Interviewer: The target is an immunity protein of the Tsi6 family, from Gammaproteobacteria.

Target sequence: MEVMTQENVKIDICNQAIETLKLNRSVLQPQLFDSIEKQLEWLISYFEGTSNERSKLFELTFGHYAAREIDPRERDLVDALNKAFYVAVQTRRGLKLELSELGIDS

Starting minibinder: SEEFERAERKFEAYYKGGGKFSEEPVKDKKKVVKEYDERLGKALKLVPDDKEILKKAKEARKKVKKLVKKGYYNEAIDTYFLILFKIKRRL

Computed backbone of the complex, before any changes:
Amino acid sequence: MEVMTQENVKIDICNQAIETLKLNRSVLQPQLFDSIEKQLEWLISYFEGTSNERSKLFELTFGHYAAREIDPRERDLVDALNKAFYVAVQTRRGLKLELSELGIDS
Amino acid sequence: SEEFERAERKFEAYYKGGGKFSEEPVKDKKKVVKEYDERLGKALKLVPDDKEILKKAKEARKKVKKLVKKGYYNEAIDTYFLILFKIKRRL
Repeated sequence: MEVMTQENVKIDICNQAIETLKLNRSVLQPQLFDSIEKQLEWLISYFEGTSNERSKLFELTFGHYAAREIDPRERDLVDALNKAFYVAVQTRRGLKLELSELGIDS
Repeated sequence: SEEFERAERKFEAYYKGGGKFSEEPVKDKKKVVKEYDERLGKALKLVPDDKEILKKAKEARKKVKKLVKKGYYNEAIDTYFLILFKIKRRL
């Protein structure tokens, strides 16, 4: 049975972001890389239900790093981080994902 | 009501400043808001006939102005992020 739930999409997007981040480690300062990775790991833990500290959703900053610190020519990394941050922003606003905005058919 | 509003602002300031990544100086967050506004202006030139996006951008700018007045810079930045994200998916 093929099931693409909102929560499964959120986890998938965040895991893709971590994978893309690791593939592009060399374009980031080590402290920036570590910050982004830890934020994504926490975000995954939130969607998996191992953390329920909703207030921490409002402390996430990694999407702003994509806008400020990463060369926009690093398209894959910026896109992956933007998608994960969109997931975080919609979640903290109590809104569903618009899957077409993530390039997902349904 | 003033005490409620003050307590709410303190609670929001704690959330915005409680994590190490959210403790950037206020002037840096104001700069980020301005950078996002400039990017929004450029992005709107790429979709000049999209009435829905133009309306949403105008609404976003009004909301950001109110949020900045309240000191809710992270929410203002999120508001800009979302409209920019939507525009980019249209390009």

Designer: Every structure and outcome here is a computed prediction, with no experimental confirmation.

Interviewer: The first round changes the binder with G19Q and L82F. How would you describe the impact on binding?

Designer: Strongly negative, by prediction. Binder L82, on helix 4, rests against target Y86, V89 and R93, while loop residue G19 has no steady contact. The variant has no reliable placement on the target. Phenylalanine may be too bulky for the leucine's site, but losing a flexible glycine could also hurt. The starting design remains the incumbent.

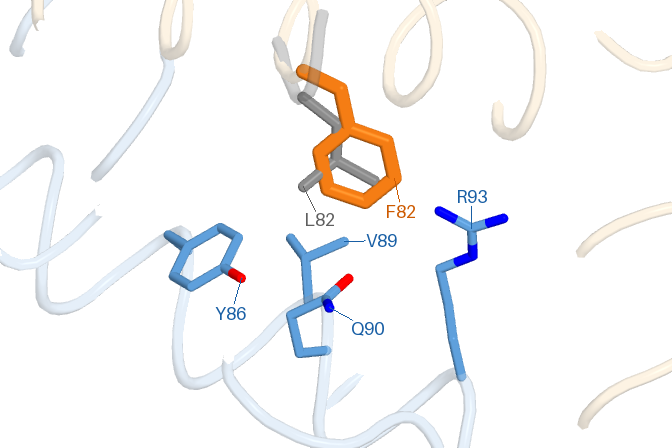
Binder L82F near target Y86, V89, Q90 and R93, with the old side chain gray, the new one orange and target residues blue. The close-ups each come from a single predicted structure, whose polar contacts are dashed; the text goes by what most predictions agree on, which may be fewer bonds.

Interviewer: Would the K29L variant bind more weakly than the incumbent, or more strongly?

Designer: Probably neither; the predictions are roughly equal, so the incumbent stays. Neither lysine nor leucine at this helix 2 position keeps steady contact with the target. Binder I77 loses its contact with target H64, at no evident cost.

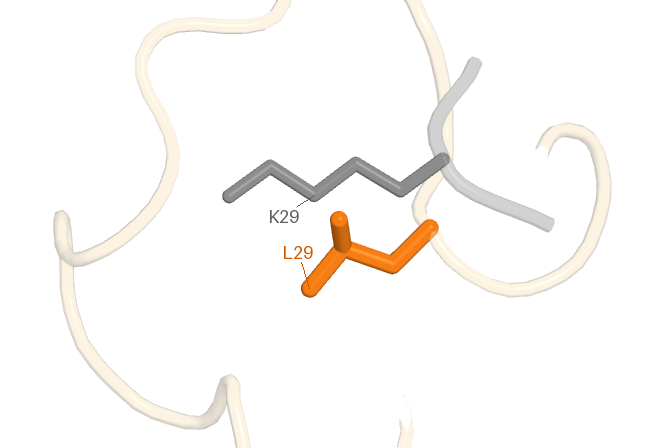
Binder K29L, with no target residue close enough to draw.

Interviewer: What's the verdict on F85K with R89H?

Designer: Unfavorable: much weaker predicted binding. On binder helix 4, F85 lies against target N82, K83, Y86 and E101, while R89 forms a salt bridge with target D79 and a hydrogen bond to the E101 backbone. The variant cannot be placed with confidence. Losing the ring's nonpolar surface, the arginine's reach and charge, or both could account for that.

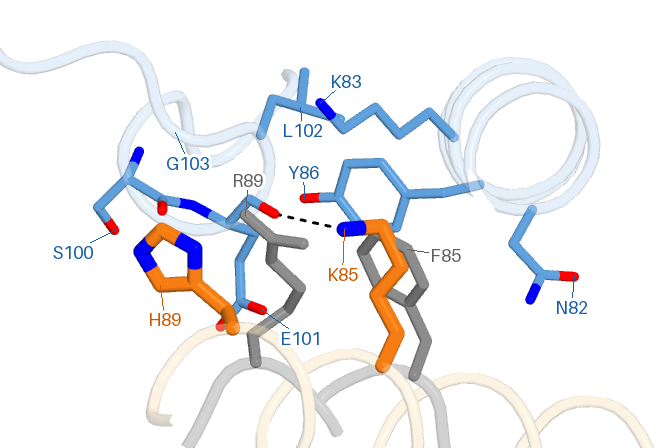
Binder F85K and R89H near target N82, K83, Y86, S100 and E101.

Interviewer: Can I order G18H without worrying about losing binding?

Designer: Predicted binding holds steady. The binder's loop glycine has no lasting contact, whereas histidine meets target Y65. The pose also shifts, and binder R39 comes near the similarly charged target R68. Those effects may offset each other, and the change isn't kept.

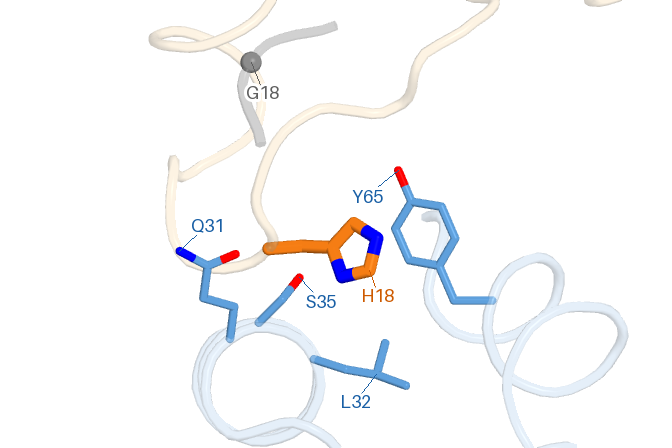
Binder G18H near target Q31, L32, S35 and Y65, with the old binder overlaid on the new pose.

Interviewer: Would you anticipate Y15R with F21L binding less well than the incumbent?

Designer: No, comparable binding is expected. Binder position 15, on helix 1, has no steady contact with either side chain. In the loop, F21 only grazes target E59, and leucine settles against target T61 instead. That brings no clear benefit, so the incumbent stands.

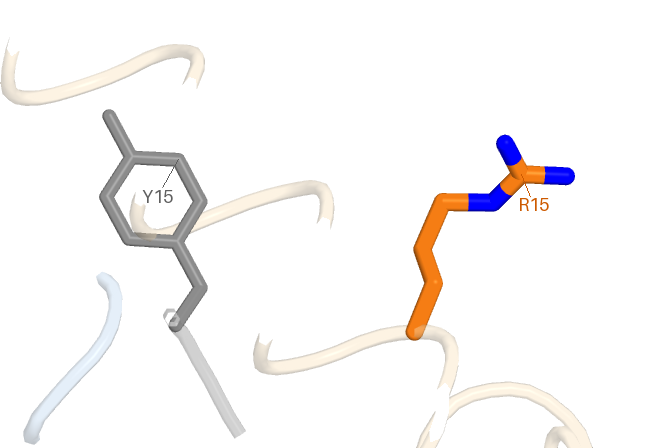
Binder Y15R, with the old binder overlaid on the new pose and no target residue near enough to draw.

Interviewer: What impact do Y36A and R90E have together?

Designer: A large negative one on predicted binding. Binder Y36, on helix 2, leans against target A67, while binder R90 has no steady partner. No convincing complex emerges for the variant. Alanine removes most of the tyrosine's packing surface, which makes it a suspect, but the charge reversal at 90 can't be cleared.

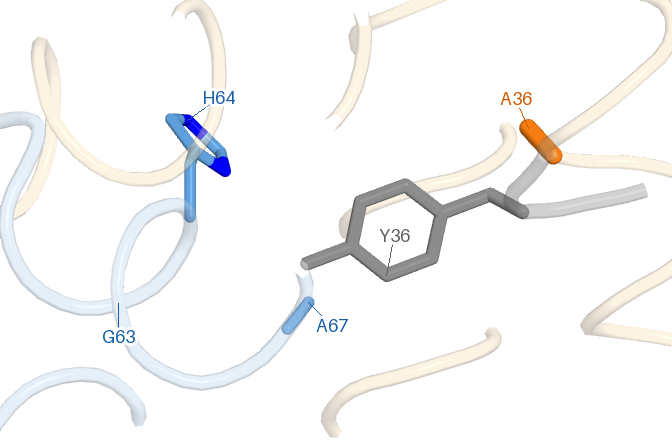
Binder Y36A, overlaid on the earlier pose, near target G63, H64 and A67.

Interviewer: Would D78K with K86E bind more weakly or more strongly?

Designer: Far more weakly, the prediction says. Binder D78 touches target V89 and forms a salt bridge with R92, while binder K86 pairs with target E98 and E101. Both reversals would put like charges together, a plausible reason why the variant has no dependable pose. This round can't separate their effects.

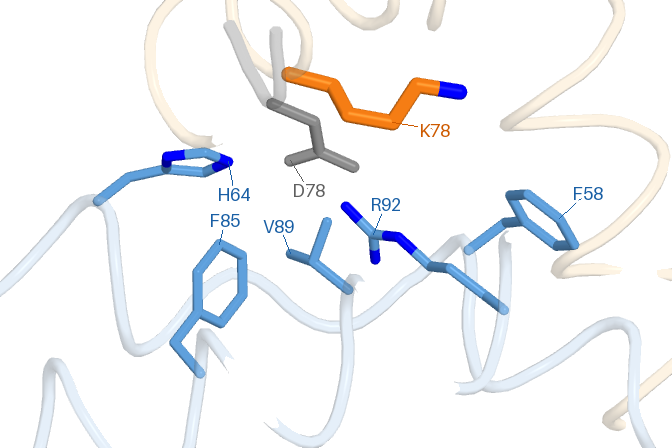
Binder D78K, overlaid on the earlier pose, near target F58, H64, F85, V89 and R92.

Interviewer: And the verdict on D78R alone?

Designer: Unfavorable: predicted binding is far weaker, again without a trustworthy pose. Changing binder position 78 is therefore enough by itself. The short, acidic aspartate complements target R92, whereas arginine probably repels it and may crowd the space beside target V89.

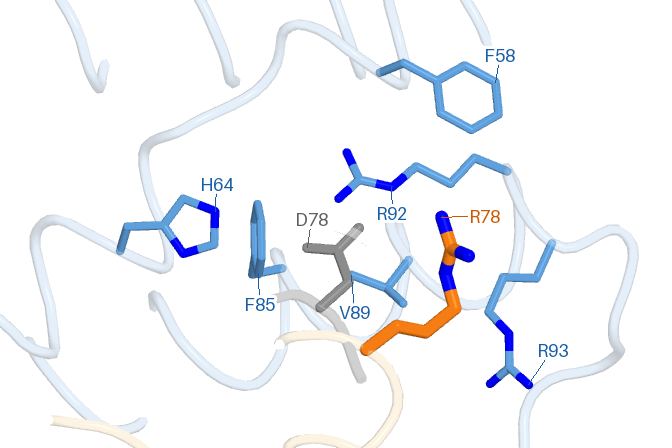
Binder D78R, overlaid on the earlier pose, near target H64, V89, R92 and R93.

Interviewer: Can I make P25K without losing binding?

Designer: Yes, binding is predicted to improve, and this becomes the incumbent. Neither residue at binder position 25 holds a target contact. Elsewhere, binder E3 now touches target E53 and hydrogen bonds to S55, which binder R6 also meets. Removing proline from helix 2 may let the binder settle differently, but that is an inference.

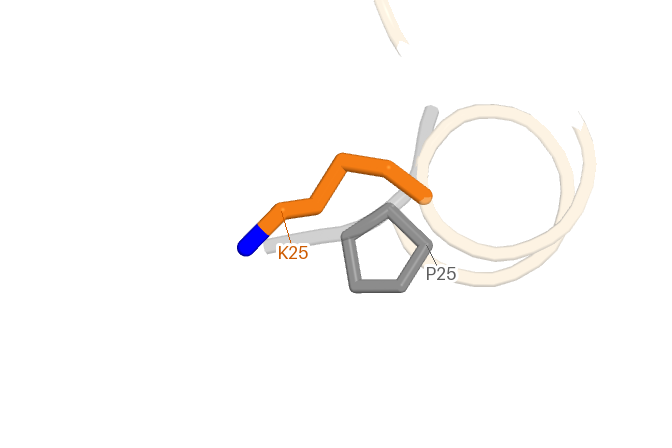
Binder P25K, with the old binder overlaid on the new pose and no target residue within drawing range.

Interviewer: Would you expect F85Y with K86F to bind less well than this incumbent?

Designer: Yes, weaker binding is expected, so the pair is dropped. Tyrosine at binder position 85 keeps the contacts with target N82, K83 and Y86, trading E101 for L102. Binder K86 has a salt bridge to target E101, which phenylalanine merely brushes. The lost charge pair is a likely cost, though the added hydroxyl may matter too.

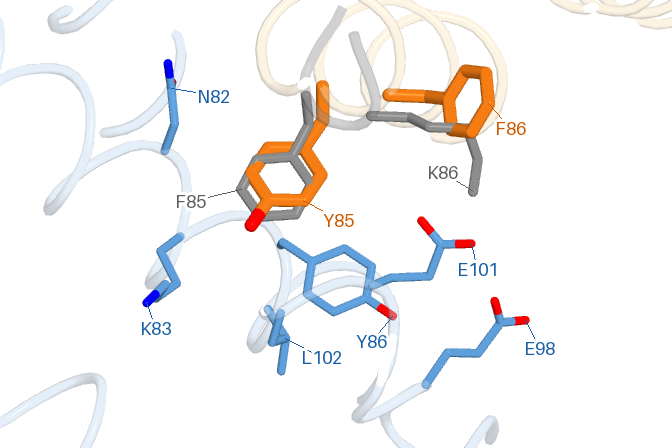
Binder F85Y and K86F near target N82, K83, Y86, E98, E101 and L102.

Interviewer: How would you describe the impact of D28N?

Designer: Negligible, by prediction, and it isn't carried forward. Binder D28, on helix 2, only skims target R68, and asparagine has no steady contact. The contacts binder E3 and R6 gained with P25K also disappear, so they may not explain that earlier improvement.

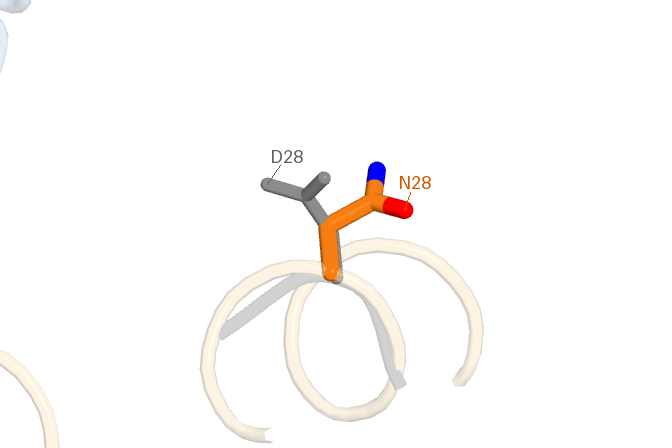
Binder D28N, with the old binder overlaid on the new pose and no target residue close enough to show.

Interviewer: Is binding weaker or stronger with F85D and K86Y?

Designer: Much weaker, as modelled, with no reliable bound arrangement. Aspartate replaces the binder ring lying against target N82, K83, Y86 and E101 with a small, charged group. Tyrosine removes the positive charge that pairs with target E101. Either loss could be responsible.

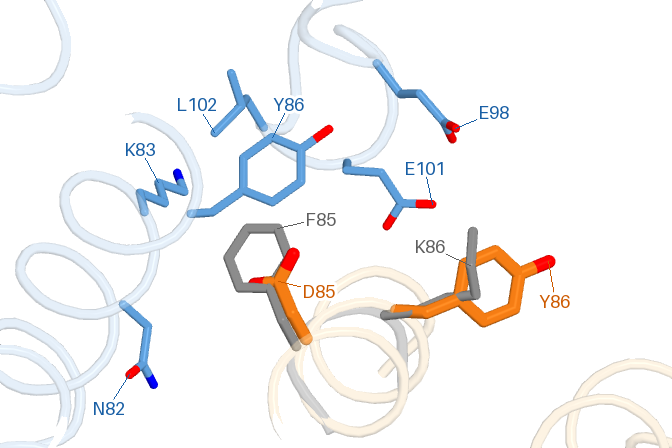
Binder F85D and K86Y, overlaid on the earlier pose, near target N82, K83, Y86, E98 and E101.

Interviewer: What's the verdict on V32W with F81I?

Designer: Unfavorable: a large drop in predicted binding. Binder V32 sits against target R68, and binder F81 spans the target's N82, F85, Y86 and V89. The variant finds no convincing fit. Tryptophan may be too large at 32, or isoleucine may fail to cover the ring's broad footprint at 81.

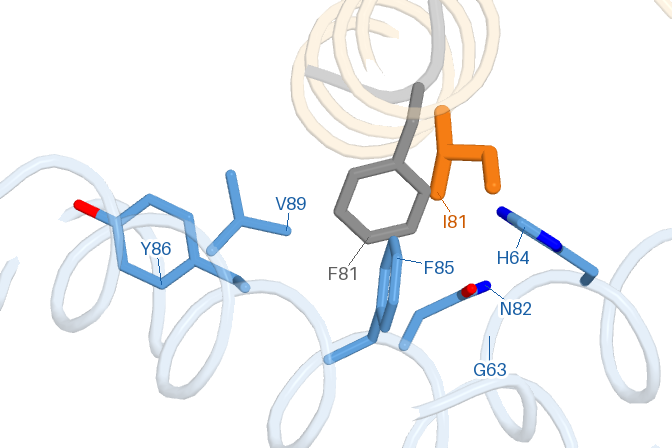
Binder F81I near target G63, H64, N82, F85, Y86 and V89.

Interviewer: Can I order R39Y without worrying about binding?

Designer: Binding is expected to hold steady, so the incumbent stays. Binder R39, on helix 2, touches target A67 and hydrogen bonds to its backbone. Tyrosine gives up that bond but lies against both A67 and R68. Binder F11 and V32 gain contacts with target R54 and H64 respectively, while binder E3 and R6 lose theirs. It looks like an even trade.

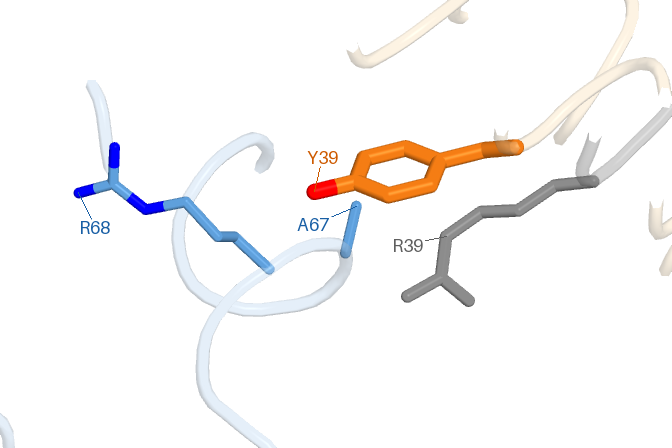
Binder R39Y beside target A67 and R68.

Interviewer: Would you anticipate weaker binding from V32I?

Designer: No, better binding is predicted, and V32I joins P25K in the incumbent. Both side chains at this helix 2 position rest against target R68. Isoleucine's extra carbon may fit more snugly along the nonpolar stretch of that arginine, without tryptophan's bulk.

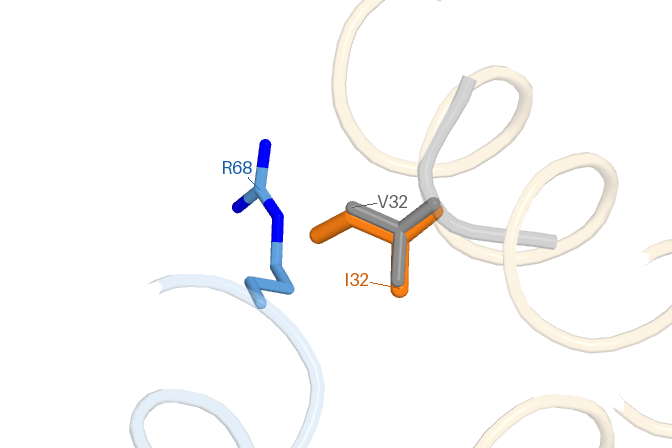
Binder V32I beside target R68.

Interviewer: What is the impact of K63F?

Designer: Positive, according to the prediction, so it is kept. Binder K63, on helix 3, holds a positive charge near target R93. Phenylalanine makes only glancing contact there, so relief of repulsion seems likelier than added packing. Helix 1 contacts change too: binder E3 leaves target E53, R54 and S55 for L95, binder A7 meets target R93, and binder K10 nears the like charge of target R54.

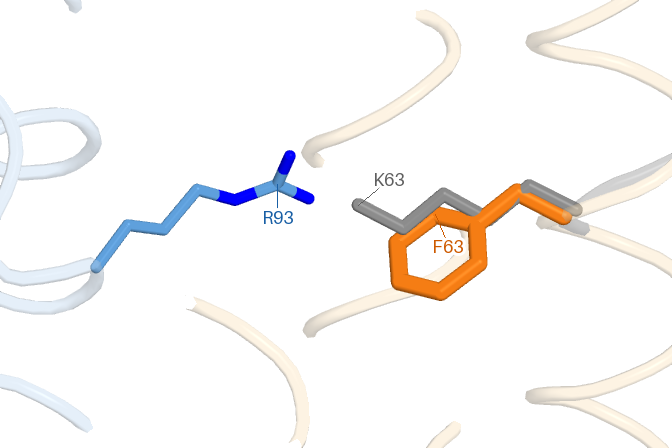
Binder K63F near target R93, with the old binder overlaid on the new pose.

Interviewer: Would I77A with F85M bind more weakly than the incumbent, or more strongly?

Designer: More strongly, by prediction, and both helix 4 changes are kept. Alanine still touches target H64, as isoleucine does. Methionine retains the contacts with target N82, K83 and Y86, though not E101. Binder D28 gains a hydrogen bond to target Y65 and a salt bridge with R68, and binder R6 reaches target L95. Meanwhile, target H64 loses its backbone bond from binder Y36 and its contact with binder N74. Smaller or more flexible side chains may let the helices seat better, but neither change can take sole credit.

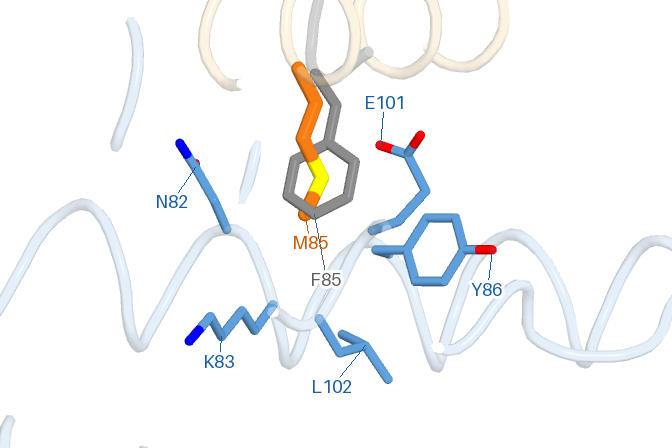
Binder F85M near target N82, K83, Y86, E101 and L102.

Interviewer: What's the verdict on K31E?

Designer: Unfavorable: weaker predicted binding, so the lysine stays. An acid near target R68 sounds attractive, but either residue at this helix 2 position hardly reaches it. Binder E75 gains a salt bridge with target R93, while binder F11 loses contact with that arginine and binder N74 loses its bond to the target F58 backbone. The local contacts don't explain the drop.

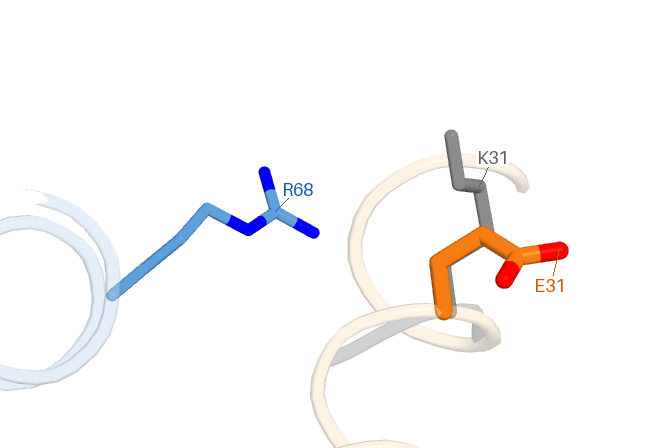
Binder K31E near target R68.

Interviewer: Which design comes out best overall?

Designer: The one carrying P25K, V32I, K63F, I77A and F85M. It is predicted to bind far better than the start, with a confidently modelled interface.

Its sequence: SEEFERAERKFEAYYKGGGKFSEEKVKDKKKIVKEYDERLGKALKLVPDDKEILKKAKEARKFVKKLVKKGYYNEAADTYFLILMKIKRRL

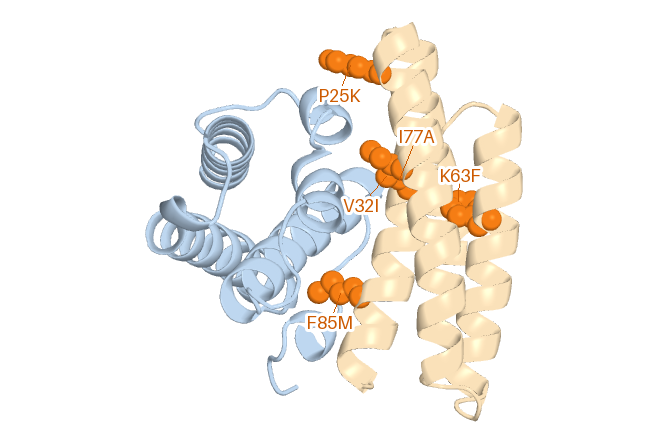
The whole final complex, with the target pale blue, the binder pale orange and side chains that differ from the start as orange spheres.

Interviewer: So what does this target want from a binder?

Designer: The predictions favor a nonpolar face on binder helix 4, flanked by matching charges. Binder F81, L82 and M85 cover the target helix running from N82 to R93. That suggests an aromatic ring at 81, a medium-sized aliphatic residue at 82 and a hydrophobic one at 85, though all of this rests on paired changes. The clearest preference is a short acid at binder 78, facing target R92. A positive residue at binder 86 suits target E98 and E101, and binder R89 reaches target S100 and E101. Alanine suffices at binder 77, at least alongside M85.

On helix 2, they favor isoleucine at 32 and keeping the tyrosine at 36, which together cover target H64, Y65, A67 and R68, with binder D28 and E35 supplying acids for that arginine. Helix 1 adds aromatic contact through F11 and Y14 against target F58. They also prefer lysine to proline at binder 25, and uncharged phenylalanine to lysine at binder 63, near target R93.

They argue against a positive charge at binder 78 and glutamate at 31. Less certainly, they disfavor charged residues at 85, losing the lysine at 86, shrinking 36 or 81, and large rings at 32 or 82.